Side-chain recognition in a minibinder for a LytTR-type domain

The target was an HTH LytTR-type domain-containing protein from Bacillota, or possibly one domain of it: MDPKKVNPASHLPASRISINLGNERVFVKIEEIYYIEKAGRQTLIHCVNEKFKTRETLQELEQRLGTGFFRSHKSYIININRVERIVSFPGSSYYEVKFEDYKGKALLSRDRVHELTGLLER

The starting design was a minibinder of 64 residues: MTEKEKRKKRLQEAYDEMLSLGIMEKSPNLEVKLYKNGEPENFVIALFEMMIDEHKEKKRKENQ

In silico complex, binder last:
């Protein structure tokens, strides 16, 4: 009876990501992540019921998160499946990304929008 | 109607409006690009609707 071992090669998408908290590693369900932001020298991972802080970088995490996540801004990675709305700010170089049932907001840069629309037009 | 069908309708309506307003040029492979993984993504729908709203606000200010 060994239900604790998960074979990562047996699932279509990775269901969890390992996050280094320094004194321990935690395995976070990727579906529970709203967004990830750079917070000074640390990275803050916003989840359904809690937040995690890690020294792992956005670049390192981006490489492991897969296609359900998008580097929306130099300081943010968003879960595209949890996005509710994108709001324009007057005079700003960025847009605000809102998520269903969460008060935290992420950023989306205008140059990322231009990259996306260019890809869709081609 | 199902949630999948509602999202498809929202996306198609937003895309058609963007083309009508001149915000985006027609893509010959829209369905392949936007539905390649089987469903329209909430992020793409939100993006298109925001771009429409921003375009209309820009036009309103130019007319003041």
């Amino acid at each position: 009876m060994d239900p604790k071992k998960v074979n990562p090669a047996s699932h279509l998408p990775a269901s969890r990501i390992s996050i280094n908290l320094g004194n321990e590693r935690v395995f976070v369900k990727i579906e529970e992540i709203y967004y990830i932001e750079k917070a000074g020298r640390q990275t803050l991972i916003h989840c359904v019921n809690e937040k995690f802080k890690t020294r792992e970088t956005l670049q390192e995490l981006e490489q492991r998160l897969g296609t359900g996540f998008f580097r929306s801004h130099k300081s943010y990675i968003i879960n595209i499946n949890r996005v509710e709305r994108i709001v324009s700010f007057p005079g700003s170089s960025y847009y605000e990304v809102k998520f269903e049932d969460y008060k935290g907001k992420a950023l989306l840069s205008r140059d990322r929008v231009h990259e996306l629309t260019g890809l869709l037009e081609r | 109607m199902t949630e999948k069908e509602k999202r498809k309708k929202r996306l198609q309506e937003a895309y058609d409006e963007m083309l009508s307003l001149g915000i985006m040029e027609k893509s010959p492979n829209l369905e392949v690009k936007l539905y390649k993984n089987g469903e329209p993504e909430n992020f793409v729908i939100a993006l298109f609707e925001m771009m429409i709203d921003e375009h209309k606000e820009k036009k309103r200010k130019e007319n003041q």

The site combined a stretch of loop and strand, from target Ile80 to Ser88, with nearby Tyr95 and a helix bearing Arg110, Leu116, Thr117 and Leu120. The binder's third helix lay across it, offering Phe43, Ala46, Leu47 and Met50 to a largely hydrophobic surface and Glu54 to a polar edge. All structures and changes in binding described here were computed, and none was measured. Each variant was made from, and compared with, the best design up to that point, called the working design.

The first variant swapped binder Ser27 to Pro and Phe48 to Arg, and was predicted to be very harmful. No reliable complex emerged. Ser27 had hydrogen-bonded to the backbone of target Leu120, while Phe48 rested against that residue. Proline lacks the hydroxyl and arginine brings charge to a nonpolar contact, so either swap could have been responsible.

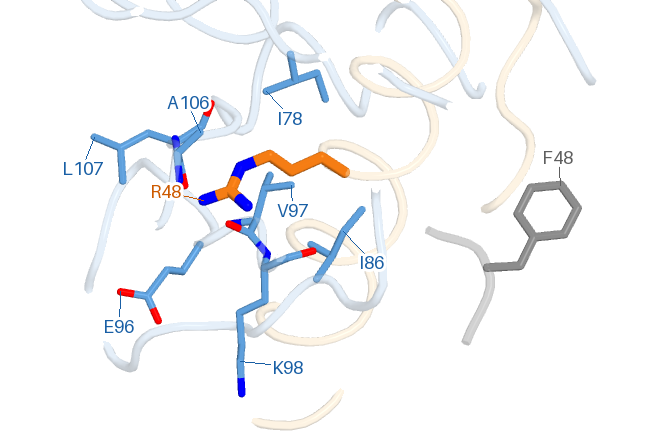
Phe48 to Arg, with the variant laid onto the earlier pose near target Ile78, Ile86 and Val97; in close-ups the old side chain is gray, the new one orange and target residues blue. Here and below, any dashes link polar atoms that lie close in one sampled model; the text goes by what most predictions agree on, which may be fewer bonds.

Swapping Lys33 to Asn, Asn42 to Arg, Phe43 to Ile and Phe48 to Trp was predicted to be helpful, and gave a new working design. The binder shifted on the target. Asn42 had only grazed the surface, whereas Arg42 lay against target Arg82 and formed salt bridges with Glu84 and Glu100. Binder Arg10 also engaged Glu84. Ile43 kept target Ile80, Val83 and Leu116, adding Leu120 but giving up Phe70, Ile78 and Ile86. Asn33 lost the lysine's backbone hydrogen bonds, and Trp48 made no lasting contact. The new charge pairing plausibly outweighed these losses, though no swap was tested alone.

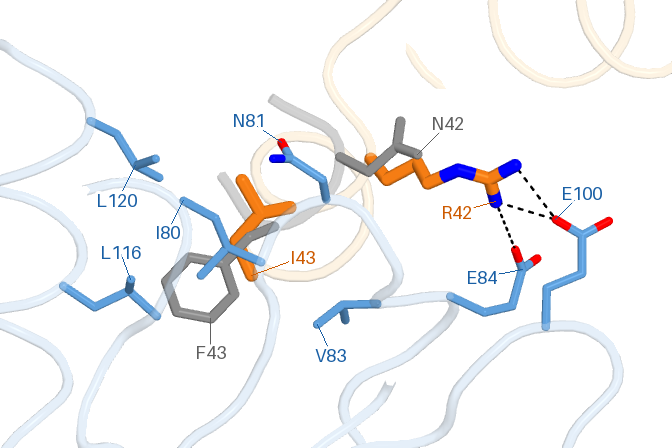
Phe43 to Ile and Asn42 to Arg, with target Ile80, Val83, Glu84, Glu100 and Leu116.

Arg42 to Met with Ala46 to Ile was predicted to do great harm, leaving no dependable binding pose. Methionine could not replace the arginine's salt bridges. Ala46 had sat against target Arg85 and Ile86, where a branched side chain may not have fitted.

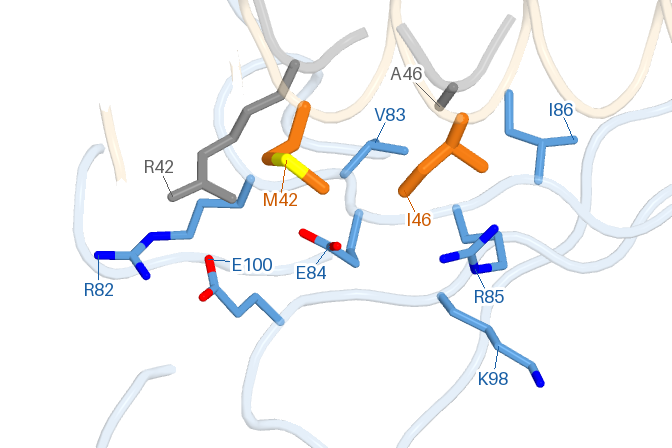
Arg42 to Met and Ala46 to Ile, laid onto the earlier pose beside target Glu84, Arg85, Ile86 and Glu100.

The next pair, Glu41 to Arg and Asp53 to Ile, was predicted to be helpful and was carried forward. Neither old residue had held a steady contact. Arg41 just brushed target Ile80 and Leu120, and Ile53 made no stable contact, so the contacts did not explain the gain. Removing negative charge may have suited a site containing several glutamates.

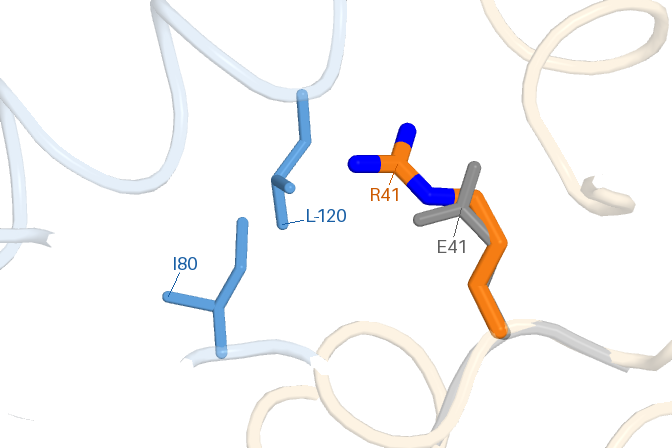
Glu41 to Arg, with target Ile80 and Leu120.

For Ala46 to Ile with Glu54 to Ser, the predicted effect was severely harmful. The complex could not be placed with confidence. Glu54 had hydrogen-bonded to target Ser88 and Tyr95 and paired with Arg110, a network for which serine is too short and lacks the charge. Crowding at position 46 was again a possible contributor.

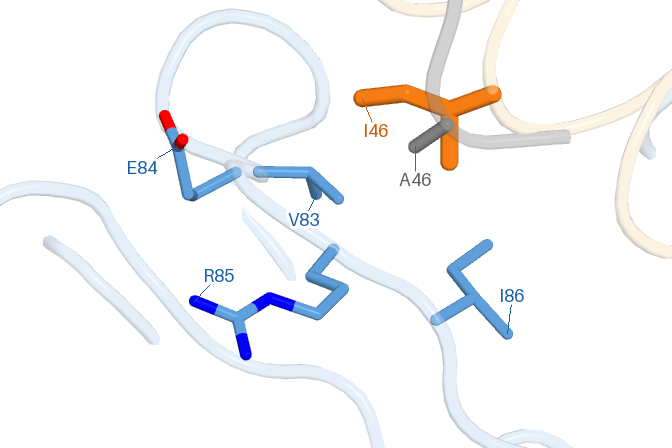
Ala46 to Ile, with target Val83, Glu84, Arg85 and Ile86.

Glu3 to Asp and Arg41 to Lys were together predicted to be harmless, with no real gain, and the working design stood. Both preserved charge. Asp3 remained close to the like charge of target Glu100, and Lys41 still grazed Leu120. Binder Arg7 lost a salt bridge to Glu100 at no evident cost.

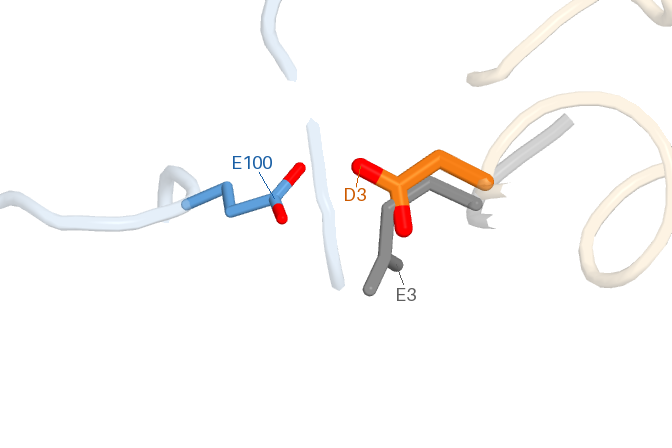
Glu3 to Asp, with target Glu100.

Swapping Leu47 to Met and Met50 to Val was predicted to be neutral, and was not adopted. Met47 retained target Ile86 and Leu116 while trading Thr117 for Leu120. Val50 covered Ile86 and Tyr95 as methionine had. Binder Glu54 lost its hydrogen bond to Ser88, but the hydrophobic contacts apparently allowed some variation in shape.

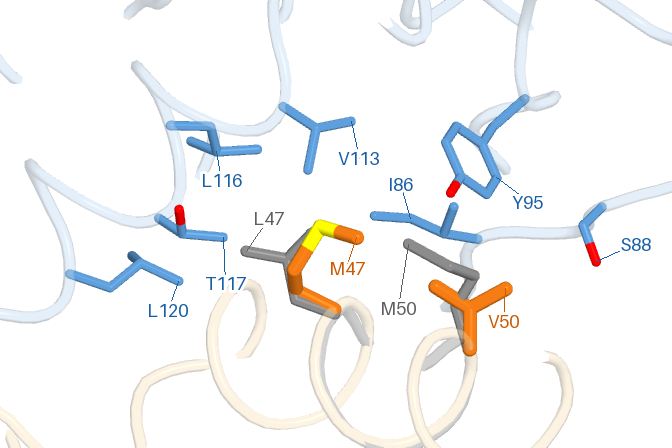
Leu47 to Met and Met50 to Val, with target Ile86, Tyr95, Leu116, Thr117 and Leu120.

A variant combining Glu39 to Asp, Arg42 to Asp, Ile43 to Tyr and Met50 to Gln was predicted to be highly harmful. It had no credible pose. Glu39 had made no steady contact, but the other swaps reversed the charge facing target Glu84 and Glu100 and brought polar groups to the surfaces around Val83 and Ile86. Their separate effects could not be distinguished.

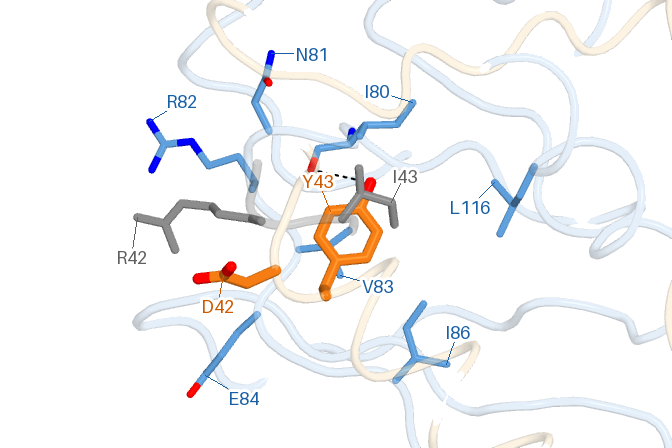
Ile43 to Tyr and Arg42 to Asp, with target Ile80, Val83, Glu84, Ile86 and Leu116.

Glu3 to Arg, Arg41 to Tyr, Ala46 to Met and Lys61 to Asp were likewise predicted to be very harmful, with no settled complex. Glu3 had lain near target Glu100, and Arg41 and Lys61 had touched the target only lightly. Enlarging Ala46 against Arg85 and Ile86 was one plausible cause, and losing the positive charge at position 41 another.

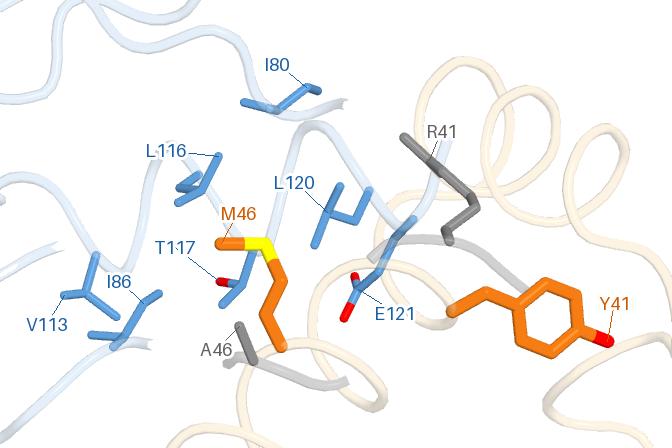
Ala46 to Met and Arg41 to Tyr, laid onto the earlier pose near target Ile80, Ile86, Leu116 and Leu120.

With Arg10 to Asn and Leu47 to Ile, the prediction was strongly harmful. Asn10 kept neither the salt bridge nor the backbone hydrogen bond to target Glu84. Ile47, which branches closer to the main chain than leucine, held Leu116 and Thr117 but lost Ile86. Binder Arg7 and Arg42 also shed contacts, suggesting that both the charged and hydrophobic parts of the interface had loosened.

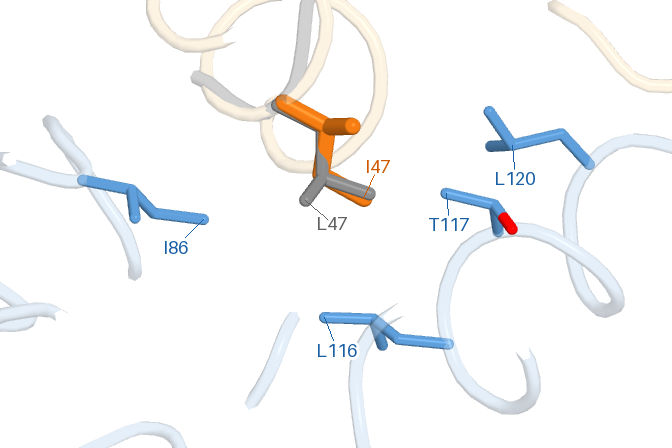
Leu47 to Ile, with target Ile86, Leu116, Thr117 and Leu120.

Arg41 to Met with Arg42 to Glu was predicted to be very harmful. No trustworthy pose was found. The swaps removed adjacent positive charges and put a carboxylate where arginine had paired with target Glu84 and Glu100, probably turning attraction into repulsion.

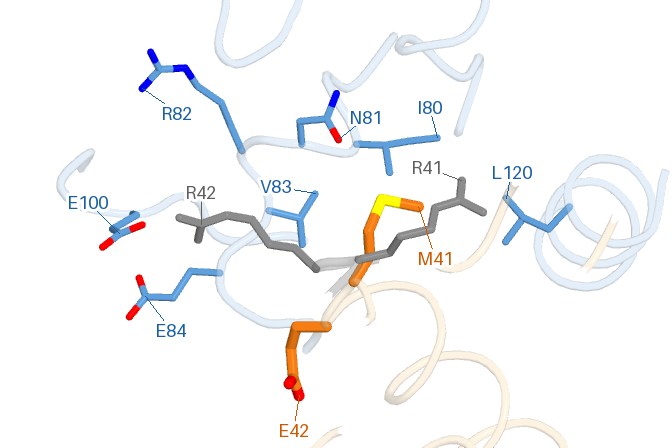
Arg42 to Glu and Arg41 to Met, with target Arg82, Glu84, Glu100 and Leu120.

The charge reversals Arg7 to Glu and Glu49 to Arg were predicted to cause substantial harm. Their respective salt bridges, to target Glu100 and Arg85, disappeared, and binder Arg10 let go of Glu84. Since the Arg7 bridge had earlier been lost without penalty, the wider disruption or the newly mismatched charges seemed the likelier cause.

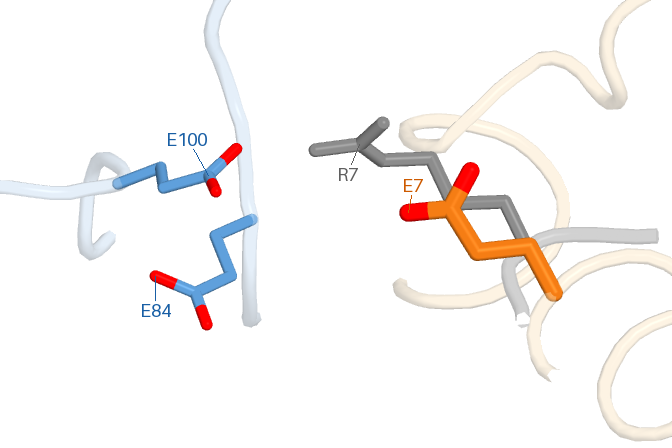
Arg7 to Glu, with target Glu84 and Glu100.

Swapping Arg42 to Lys and Glu49 to Gln was also predicted to be markedly harmful. Lys42 paired with target Glu100 but lost Glu84 and Arg82, and Gln49 no longer engaged Arg85. The Arg7 bridge and the Arg10 backbone bond went too. Arginine's broad guanidinium group may have spanned neighboring carboxylates better than lysine's amine, although the swap at position 49 could have shared the blame.

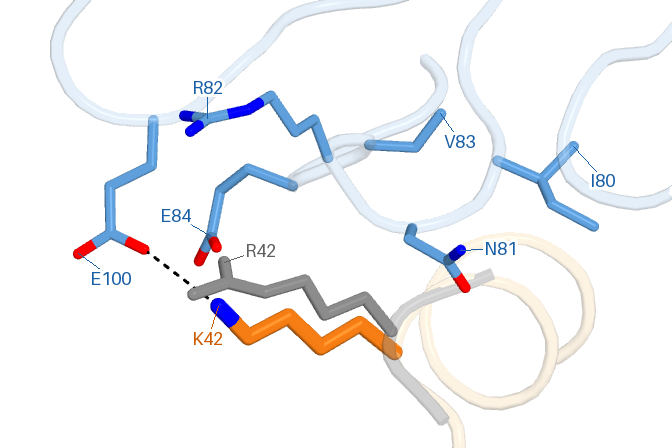
Arg42 to Lys, with target Arg82, Glu84 and Glu100.

Arg41 back to Glu, together with Met50 to Leu, was predicted to be very harmful. The contacts changed too little to explain it: Glu41 brushed target Leu120, Leu50 still covered Ile86 and Tyr95, and binder Glu54 no longer packed against Ser88. The result was consistent with a preference for positive charge at position 41, though a poor fit of leucine remained possible.

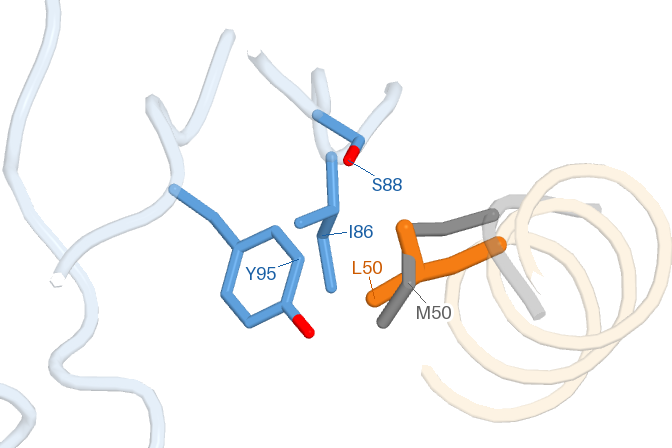
Met50 to Leu, with target Ile86, Ser88 and Tyr95.

Severe harm was predicted for Arg41 to Leu with Met50 to Asp, which gave no convincing complex. Besides removing the charge at position 41, this put a carboxylate where methionine had covered target Ile86 and Tyr95. Burying it there would probably have cost favorable interactions with water.

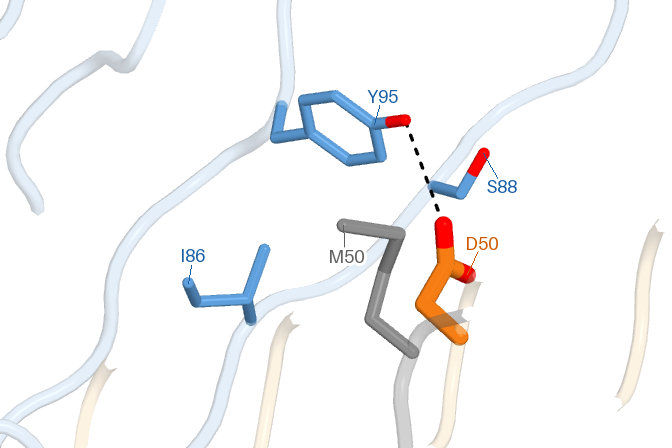
Met50 to Asp, with target Ile86, Ser88 and Tyr95.

Glu3 to Pro and Val44 to Ala were predicted to be helpful, and this variant became the working design. Pro3 made no steady contact but removed a negative charge near target Glu100. Ala44 packed against Leu120, which valine had only grazed. Binder Asn29, Leu30 and Asn33 gained contacts with Glu121, Leu120 and Arg122, respectively, while Arg7 lost its bridge. The smaller residue may have let the binder settle closer, and reduced repulsion may also have contributed.

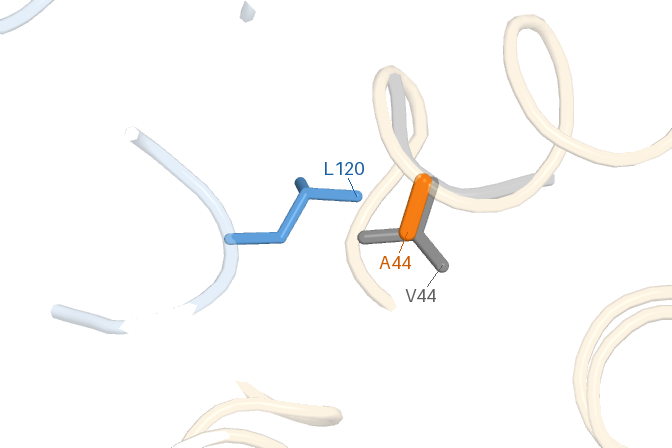
Val44 to Ala, with target Leu120.

Leu30 to Asn with Arg42 to His was predicted to be strongly harmful. Asn30 gave up the packing on target Leu120. His42 touched Asn81 and hydrogen-bonded to the Val83 backbone, but, being shorter and mostly uncharged, made no salt bridges. Binder Lys36 and Arg41 also lost backbone bonds that the working design made to Arg122 and Leu119. New contacts from binder Asn33 to Leu120 evidently did not compensate.

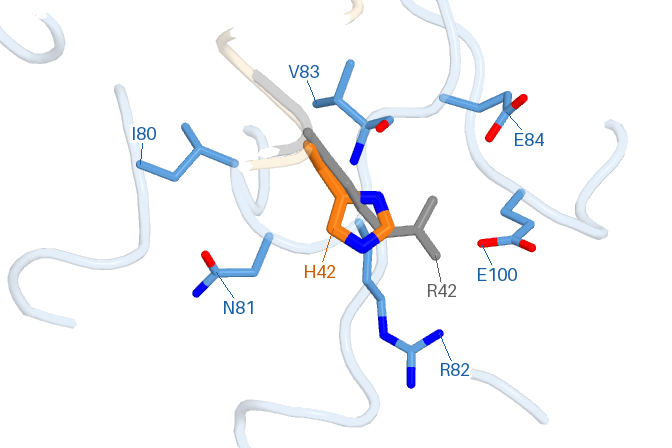
Arg42 to His, with target Asn81, Val83, Glu84 and Glu100.

The prediction for Asn29 to Tyr and Leu47 to Met was very harmful. Tyr29 lost the contact with target Glu121, and the same Lys36 and Arg41 bonds vanished. Met47 again traded Thr117 for Leu120. Its earlier tolerance cast suspicion on the bulky tyrosine, although the surrounding sequence now differed.

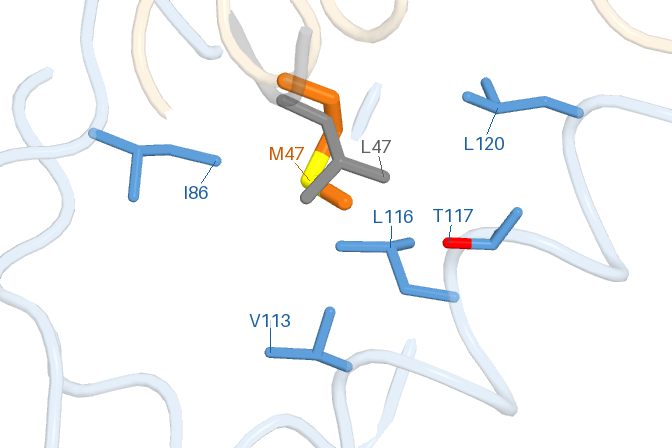
Leu47 to Met, with target Ile86, Leu116, Thr117 and Leu120.

Swapping Ser27 to Gly and Glu54 to Asp was predicted to be highly harmful. Glycine lost the serine's hydrogen bond, by then directed to target Glu121. Asp54 preserved the polar links to Ser88, Tyr95 and Arg110 but not the packing on Ser88 and Tyr95. Binder Asn29, Leu30 and Lys36 lost contacts too, so either a looser loop or the shorter acid may have unsettled the fit.

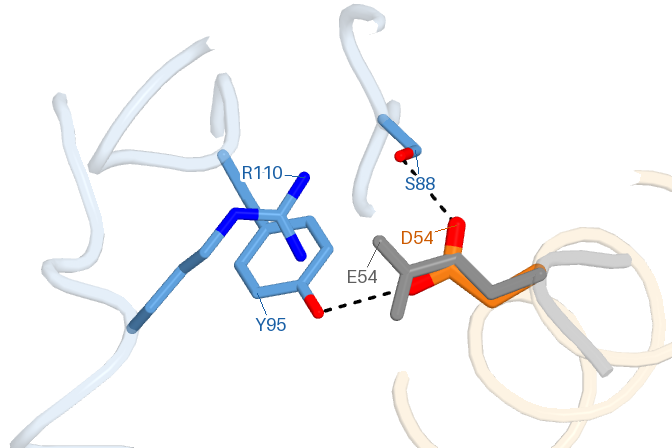
Glu54 to Asp, with target Ser88, Tyr95 and Arg110.

The best design overall carried Glu3 to Pro, Lys33 to Asn, Glu41 to Arg, Asn42 to Arg, Phe43 to Ile, Val44 to Ala, Phe48 to Trp and Asp53 to Ile. It had a confidently modelled interface, in which Trp48 now rested on target Leu120, and was predicted to bind far better than the start.

Its sequence was: MTPKEKRKKRLQEAYDEMLSLGIMEKSPNLEVNLYKNGEPRRIAIALWEMMIIEHKEKKRKENQ

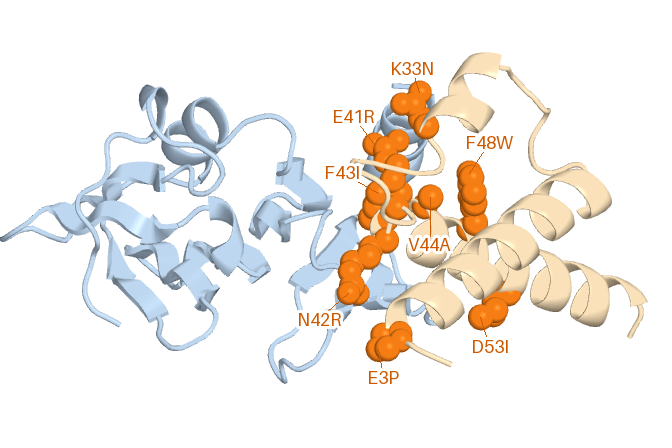
The final complex, with the target pale blue, the binder pale orange and side chains that differ from the start as orange spheres.

Because the swaps came in groups, the preferences at single positions remained inferences. The predictions favored a hydrophobic center, with binder Ile43, Leu47 and Met50 covering the target surface from Ile80 and Ile86 to Tyr95 and Leu116, and small alanines at 44 and 46. Around it they favored arginines at 10 and 42 for target Glu84, the latter also reaching Glu100, and Glu54 for Ser88, Tyr95 and Arg110. At the end of the target helix, they favored keeping binder Ser27, Asn29 and Leu30, with a positive residue at 41, where arginine bonded to the target backbone. They argued against bulk at 46, polar groups at 43 or 50, shortening Glu54, removing Glu49 and replacing Arg42, even with lysine.